Designing an antibody against beta-2-microglobulin

How does a protein grip a surface where aromatic rings lie among charges, hydroxyls and exposed backbone? Covering the rings is favorable, but polar groups stripped of water need new partners. That was the problem posed by this site on Xenopus laevis beta-2-microglobulin. All structures and effects here came from a structural model, so they are plausible predictions that remain untested.

The target sequence: ESNISPPVVKVYTAEPVDFGKTNEVICYVYNYHPPRLEMRLEKNGVEIPDCKQTDPSFQHNWKYYTTKSTHVHIDKGDKVECVVSHNGNPSKKYRLDIF

The starting antibody variable domains: VH: QVQLVQSGAEVKKPGASVKVSCKASGYLRRFLGVNWMRQAPGQGLEWMGWIVTVIGEGTYADKFQGRVTFTLDTSISTAYMELSRLRSDDTAVYYCARGSIDLLGGPDYWGQGTLVTVSS VL: DVVMTQSPLSLPVTLGQPASISCRSSQSLLNIYGRNFLHWYLQKPGQSPQLLIYLASNRFSGVPDRFSGSGSGTDFTLKISRVEAEDVGVYYCMQIFQPPLTFGQGTKLEIK

Predicted starting complex, target first:
């Protein structure tokens, strides 16, 4: 059986954050095995629907990566998070650093 | 749309190193990564590896492991490929290309290419 | 490594006629979600490669609809419904299923 490798998560935007404008938020999840993973993007605790997610792809040595992204209107004070559950484990929240 | 402009042609002697730059229009963070390929004269395309922009870590094809290094300078939207211990069979046109999320990191927009000639 | 084999390697075509290029991989490029990790490129004479088709069947932005891709698993086909003079060049398939990413040998399309 393969060793379990927990995901590493990076949450970032495609453009520098400019409050009051729409930006593409990307949750990049990598270095994980097995490929069983659930993820969602949230704004202020509410799931953002209809996000684009890529299929898990091989990174190296049977470790996978995936992304989930969407366009989000970001105002000052907003909390944007990527919520990730790997291999049936409890989910963890990763916050976009807006400031 | 996306433009990638590479540094000019180079002539090198065996044993030397070459560093090719690849300047992107706009912010590198829009890219998932930057792919590097080469094409020897009269030959097909060969993937050398890629670097993931948000991480700054390269993955290299085994053939080039130990001789090639990919780096990024995000402040000037530029990626670099350095190939060391050059041999005559490293003579090729070297290409950078954007890796986008939609293409799962695979190359979509390519630079114009940089000819590196290795001769004694 | 995943080996990509193209045929034919040389393809002379009459203007206005269809063309078909085959690409076969040494292992399946189909993931468990039903997507094929295969791209097609054209390198026109003296130019960098340009993307035509991604994920086996999706036409990239700005690519004419006379280009289409099909196939699954290990067998893939690029078709040009009506060849034009600007289609001359070398066509490559590329697998992006696993590193090292690999290209086919290329198919040189020429007008006869």
């Amino acid at each position: 059986e393969s060793n379990i490798s927990p995901p590493v998560v990076k949450v970032y935007t495609a453009e520098p954050v400019d409050f009051g404008k729409t930006n593409e938020v990307i949750c990049y999840v990598y270095n994980y095995h097995p490929p069983r993973l659930e993820m969602r993007l949230e704004k202020n605790g509410v799931e953002i629907p209809d996000c684009k997610q890529t299929d898990p792809s091989f990174q190296h040595n049977w470790k996978y990566y995936t992304t989930k992204s969407t366009h989000v209107h970001i105002d000052k004070g907003d909390k944007v998070e990527c919520v990730v559950s790997h291999n049936g484990n409890p989910s963890k929240k990763y916050r976009l650093d807006i400031f | 749309q996306v433009q990638l402009v590479q540094s000019g042609a180079e002539v090198k002697k065996p044993g030397a190193s070459v560093k090719v730059s690849c300047k992107a229009s706009g912010y590198l963070r829009r890219f998932l990564g930057v792919n590097w390929m080469r094409q020897a004269p009269g030959q097909g395309l060969e993937w050398m590896g890629w670097i993931v922009t948000v991480i700054g870590e390269g993955t290299y094809a085994d053939k080039f492991q130990g001789r090639v290094t990919f780096t990024l300078d995000t402040s000037i939207s530029t990626a670099y490929m350095e190939l060391s211990r050059l041999r005559s069979d490293d003579t090729a046109v070297y290409y950078c290309a954007r890796g986008s999320i939609d293409l799962l990191g695979g190359p979509d927009y390519w630079g114009q290419g940089t000819l590196v000639t290795v001769s004694s | 490594d995943v080996v990509m084999t193209q045929s034919p390697l040389s393809l002379p075509v009459t203007l206005g006629q269809p063309a078909s290029i085959s690409c076969r991989s040494s292992q399946s490029l189909l993931n468990i979600y039903g997507r094929n990790f295969l791209h097609w490129y054209l390198q026109k004479p003296g130019q960098s490669p340009q993307l035509l088709i991604y994920l086996a069947s999706n036409r990239f932005s700005g690519v004419p609809d006379r280009f289409s891709g099909s196939g699954s698993g290990t067998d893939f086909t690029l078709k040009i419904s009506r060849v034009e003079a600007e289609d001359v060049g070398v066509y490559y398939c590329m697998q992006i299923f696993q590193p090292p990413l690999t290209f086919g040998q290329g198919t040189k399309l020429e007008i006869k």

Numbering runs sequentially along each chain. Antibody residues are labelled heavy-chain or light-chain, and other numbered residues are the target's. Each design was made from, and compared with, the best so far, called the reference.

The first design combined heavy-chain p.Tyr27Val/light-chain p.Arg35Lys. The tyrosine had rested against Glu15 and Pro16, and the arginine had formed a salt bridge with Asp55. The pair was expected to hurt badly. No reliable binding arrangement emerged, leaving the cause unclear.

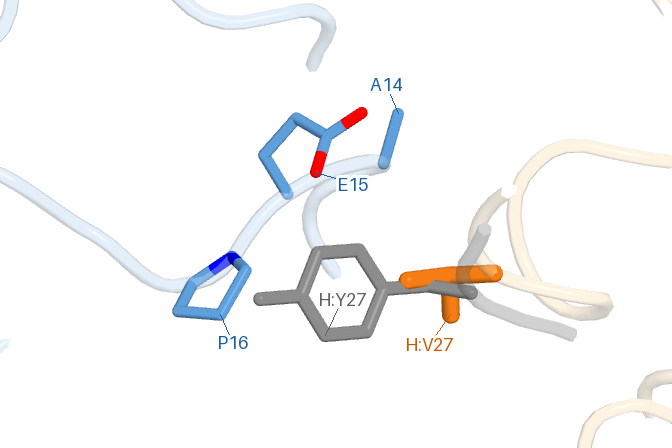
Heavy-chain p.Tyr27Val, old side chain gray and new orange, with target Ala14, Glu15 and Pro16 in blue. Dashes in these pictures mark polar contacts in a single prediction; the discussion ignores those that don't recur across predictions.

Heavy-chain p.Arg30Tyr replaced an arginine that touched Ala14 and paired with Glu15. This was expected to hurt. The tyrosine lay against Glu24 and Ile26 instead, and contacts shifted in both chains, suggesting that the ring disturbed the fit.

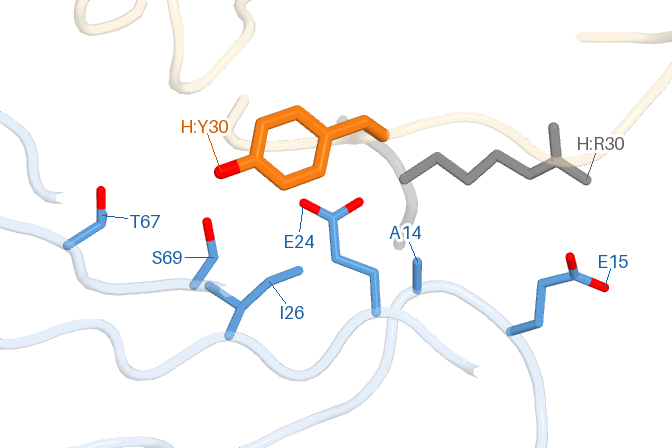
Heavy-chain p.Arg30Tyr with Ala14, Glu15, Glu24 and Ile26.

Light-chain p.Gln98Val changed a residue lying against Phe58. Little difference was expected. Valine found no lasting partner, so the glutamine's contact was probably dispensable, or offset by new contacts elsewhere.

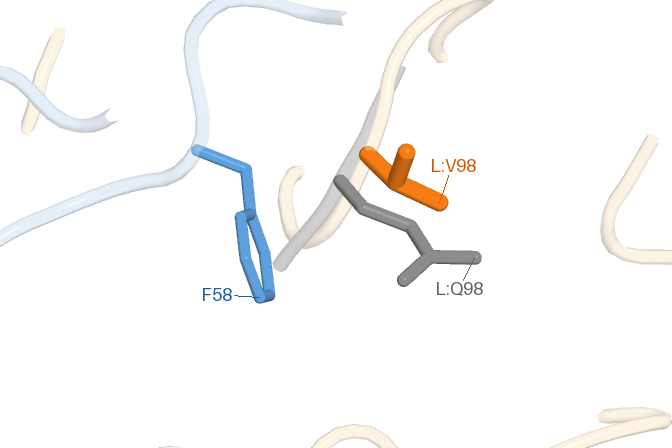
Light-chain p.Gln98Val with Phe58.

Next came heavy-chain p.Arg30Ser/p.Leu104Ile. The arginine had paired with Glu15; the leucine had touched Thr54 and hydrogen-bonded through its backbone to Tyr65. Expected to help slightly, this design became the reference. Isoleucine kept the leucine's contacts, while serine traded the salt bridge for a backbone-to-backbone hydrogen bond with Ala14. A smaller residue may have let the loop approach, though neither replacement was tested alone.

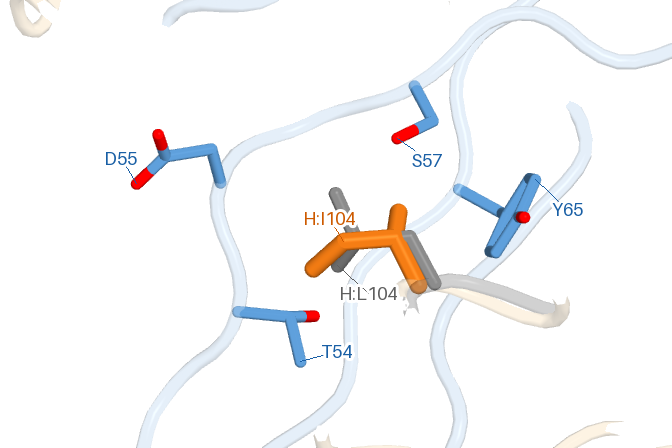
Heavy-chain p.Leu104Ile with Thr54 and Tyr65.

Light-chain p.Pro99Tyr replaced a proline resting on Phe58. It was expected to hurt severely, and the complex could not be modelled with confidence. Perhaps the loop needed proline's rigidity, or lacked room for tyrosine.

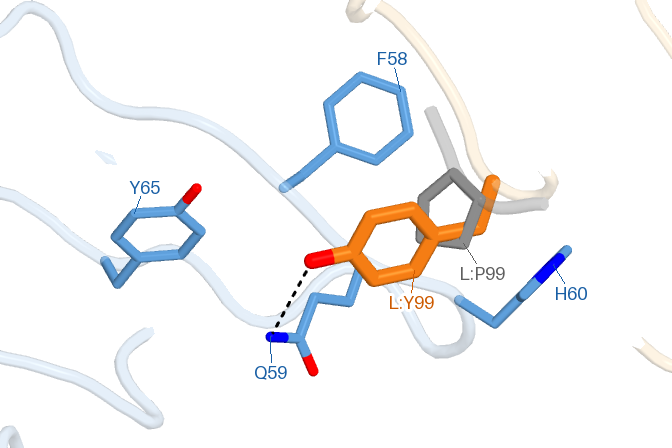
Light-chain p.Pro99Tyr with Phe58, Gln59 and His60.

In heavy-chain p.Tyr27Arg/p.Arg29Tyr, the original tyrosine had covered Ala14, Glu15 and Pro16, while the arginine only grazed Tyr12, Thr13 and Ala14. The exchange was expected to hurt. The new arginine gained a salt bridge to Glu15 and a hydrogen bond to Ala14's backbone, but heavy-chain Ser30 lost Ala14 and the new tyrosine made little contact. Charge pairing apparently could not compensate.

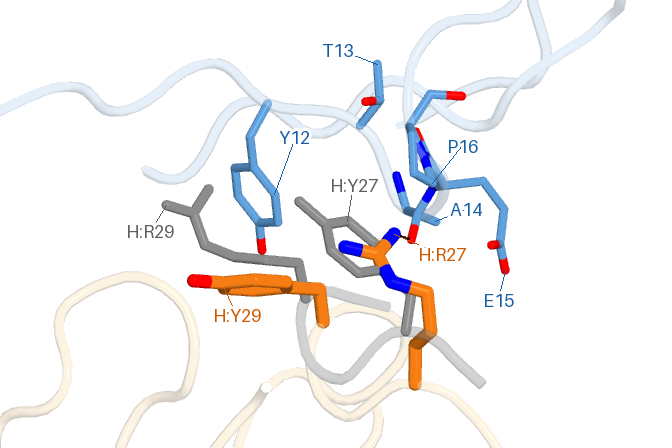
Heavy-chain p.Tyr27Arg/p.Arg29Tyr with Tyr12 through Pro16.

Heavy-chain p.Tyr27Ile/p.Arg29Tyr changed the same residues, facing Tyr12 through Pro16. It too was expected to hurt. Isoleucine retained Glu15 and Pro16 but not Ala14, and the new tyrosine met Tyr12. Both designs removed one ring and added another, so either change could have been responsible.

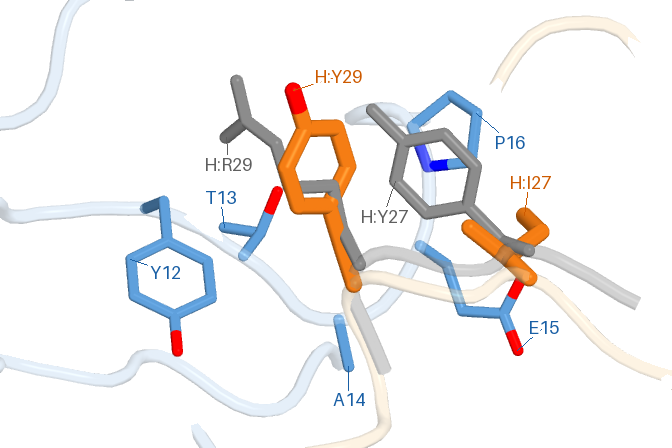
Heavy-chain p.Tyr27Ile/p.Arg29Tyr with Tyr12 through Pro16.

Then came heavy-chain p.Ile104Asn/light-chain p.Phe37Arg. The isoleucine had contacted Thr54 and Tyr65, and the phenylalanine had brushed Asp55, Pro56 and Ser57. Together the replacements were expected to help greatly, and both were carried forward. Asparagine kept the backbone bond to Tyr65 and added hydrogen bonds to Thr54, Ser57 and Asp55's backbone; arginine also bonded to Ser57. The likely explanation was that polar groups previously facing hydrocarbon now had partners.

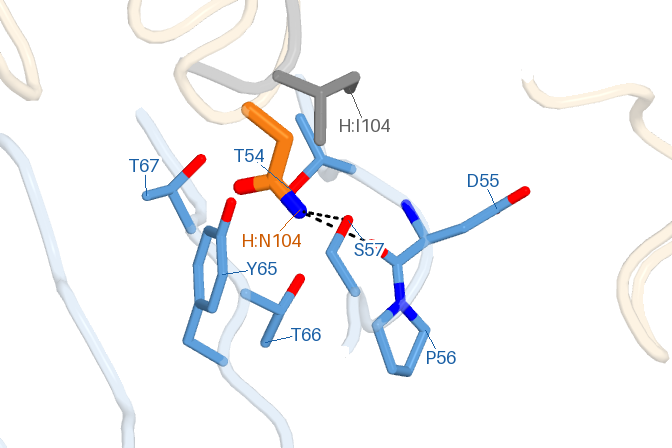
Heavy-chain p.Ile104Asn with Thr54, Asp55, Ser57 and Tyr65.

Heavy-chain p.Val54Tyr/p.Asn104Ser altered that bonded asparagine and a valine touching Lys10, Tyr12 and Tyr28. This was expected to hurt greatly. Tyrosine lost Tyr28, and serine kept only the backbone bond to Tyr65. One was possibly too bulky, the other too short.

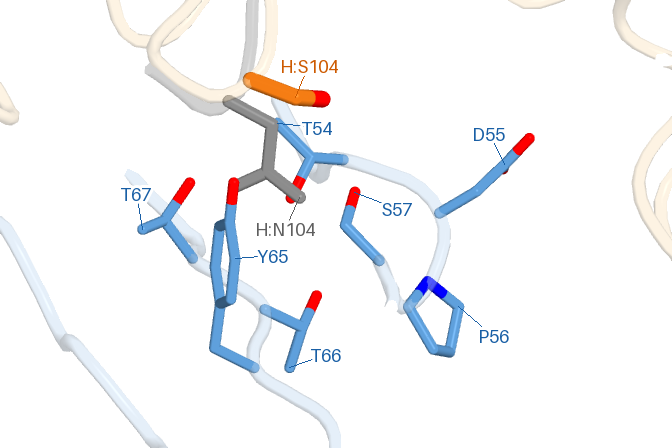
Heavy-chain p.Asn104Ser with Thr54, Asp55, Ser57 and Tyr65.

Light-chain p.Leu101Arg replaced a leucine with no persistent target contact. The change was expected to help and joined the reference. Arginine hydrogen-bonded to Tyr65, presumably because it supplied both the reach and the donor groups that leucine lacked.

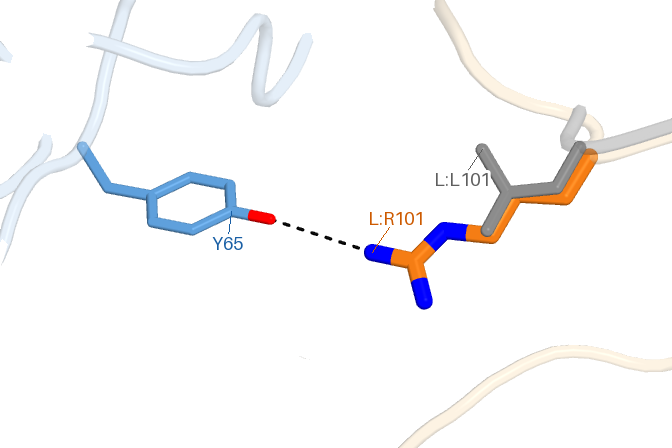
Light-chain p.Leu101Arg with Tyr65.

With heavy-chain p.Val52Thr, a valine lying against Tyr28 exchanged a methyl for a hydroxyl. That was expected to hurt. Threonine only skimmed the ring, suggesting that this spot preferred a nonpolar surface even at nearly equal size.

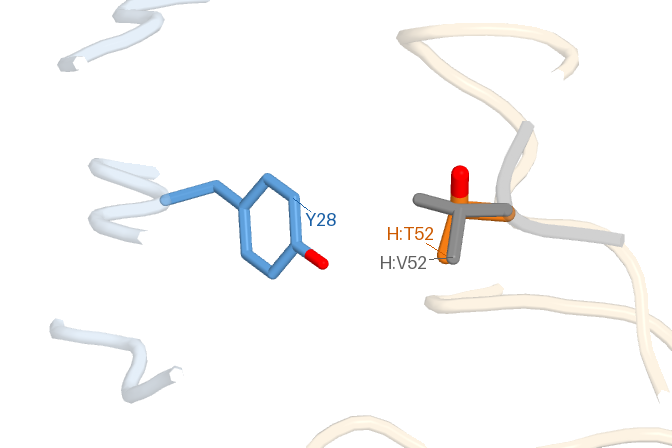
Heavy-chain p.Val52Thr with Tyr28.

Heavy-chain p.Asn104Leu/light-chain p.Arg37Met replaced both hydrogen-bond partners of Ser57; the arginine by now also bonded to Pro16's counterpart across the site, the loop residue Pro56, through that residue's backbone. The combination was expected to hurt badly. Leucine kept the Thr54 contact and backbone bond to Tyr65, while methionine hardly reached Ser57. The side-chain hydrogen bonds vanished, supporting their importance to this patch.

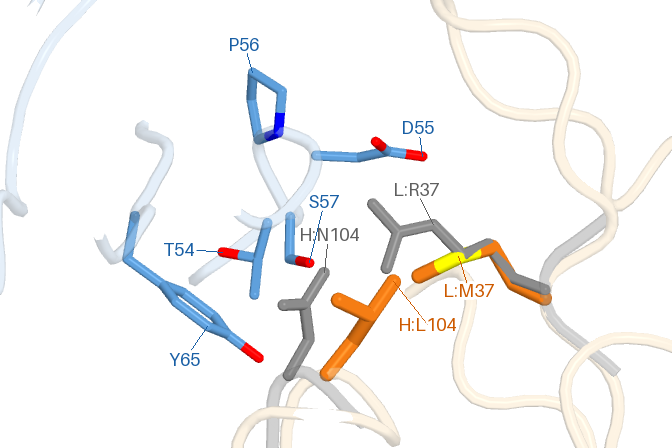
Heavy-chain p.Asn104Leu/light-chain p.Arg37Met with Thr54 through Ser57.

Heavy-chain p.Arg29Phe/p.Asn104Gly changed an arginine now resting on Tyr12 and Ala14, and the asparagine bonded to Thr54, Asp55 and Ser57. These replacements were expected to hurt severely. Phenylalanine held only Tyr12, and glycine only the backbone bond to Tyr65. Losing the amide was a plausible cause, though not isolated.

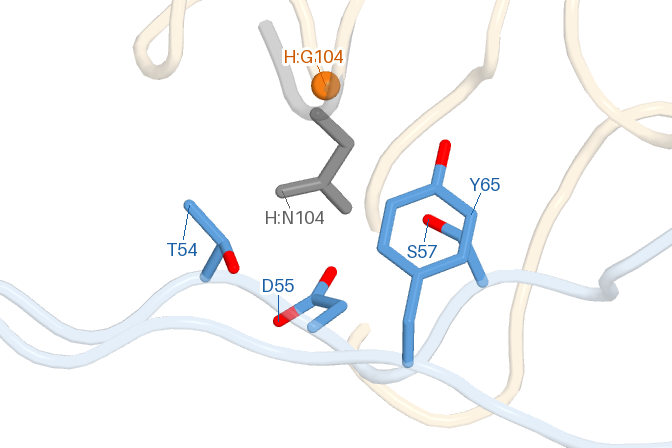
Heavy-chain p.Asn104Gly with Thr54, Asp55, Ser57 and Tyr65.

In heavy-chain p.Arg29Asn/light-chain p.Gln98Leu, the arginine had touched Tyr12 and Ala14, and the glutamine Phe58. The design was expected neither to help nor to hurt, so the reference stood. Both newcomers kept those contacts, suggesting some tolerance at these positions.

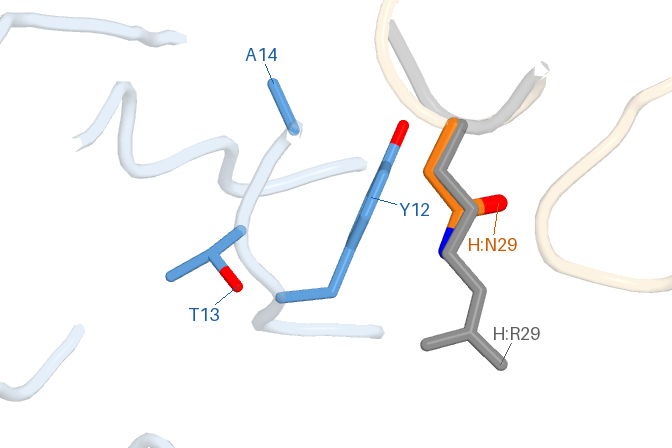
Heavy-chain p.Arg29Asn with Tyr12, Thr13 and Ala14.

Heavy-chain p.Val52Met/p.Asn104Gln lengthened the residue on Tyr28 and the amide bonded to Thr54, Asp55 and Ser57. This was expected to hurt greatly. Methionine added contacts with Gln59 and Tyr65, but glutamine lost the hydrogen bonds to Thr54 and Ser57. Its extra methylene may have misplaced the amide, although methionine's bulk could also have contributed.

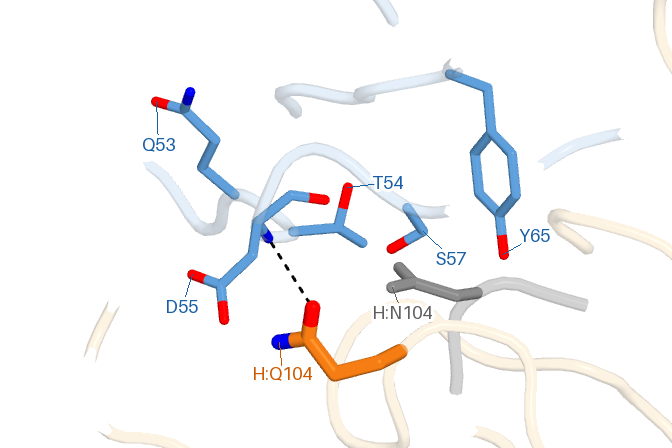
Heavy-chain p.Asn104Gln with Thr54, Asp55, Ser57 and Tyr65.

Heavy-chain p.Asn104His changed that same hydrogen-bonding asparagine alone. The replacement was expected to hurt. Histidine lay against Thr54 and Asp55 but retained only the backbone bond to Tyr65, so its ring apparently could not reproduce the amide's geometry.

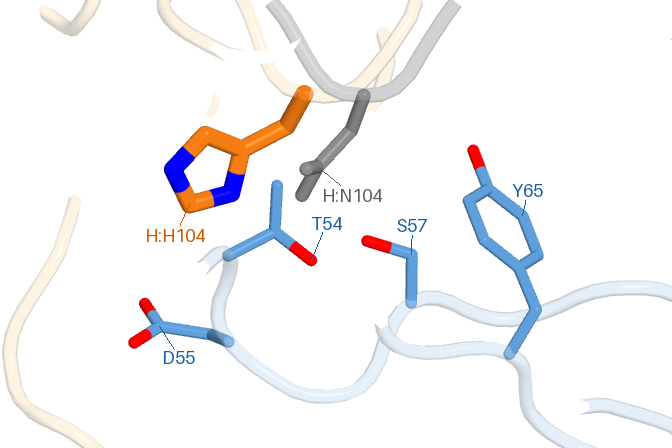
Heavy-chain p.Asn104His with Thr54, Asp55, Ser57 and Tyr65.

The best design overall carried heavy-chain p.Arg30Ser/p.Leu104Asn and light-chain p.Phe37Arg/p.Leu101Arg, which together were expected to help greatly relative to the start.

Its sequences: VH: QVQLVQSGAEVKKPGASVKVSCKASGYLRSFLGVNWMRQAPGQGLEWMGWIVTVIGEGTYADKFQGRVTFTLDTSISTAYMELSRLRSDDTAVYYCARGSIDLNGGPDYWGQGTLVTVSS VL: DVVMTQSPLSLPVTLGQPASISCRSSQSLLNIYGRNRLHWYLQKPGQSPQLLIYLASNRFSGVPDRFSGSGSGTDFTLKISRVEAEDVGVYYCMQIFQPPRTFGQGTKLEIK

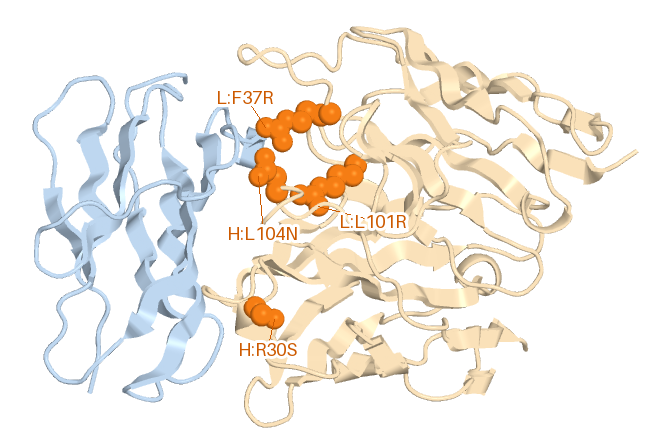
The final complex, target pale blue and antibody pale orange, with side chains differing from the start as orange spheres.

So what did this target want? The predictions favored well-placed hydrogen bonds along Thr54 through Ser57, from heavy-chain Asn104 and light-chain Arg37, with light-chain Arg101 reaching Tyr65. They favored compact nonpolar residues against Tyr28, namely heavy-chain Val52 and Val54, and keeping heavy-chain Tyr27 over Glu15 and Pro16 and light-chain Pro99 against Phe58. Salt bridges from heavy-chain Asp102 to Lys52 and light-chain Arg35 to Asp55 persisted, though neither was tested alone.

The predictions disfavored a hydroxyl at heavy-chain position 52, every design that introduced an aromatic ring, and every design that replaced heavy-chain Asn104, where polarity seemed to count only with suitable length and shape.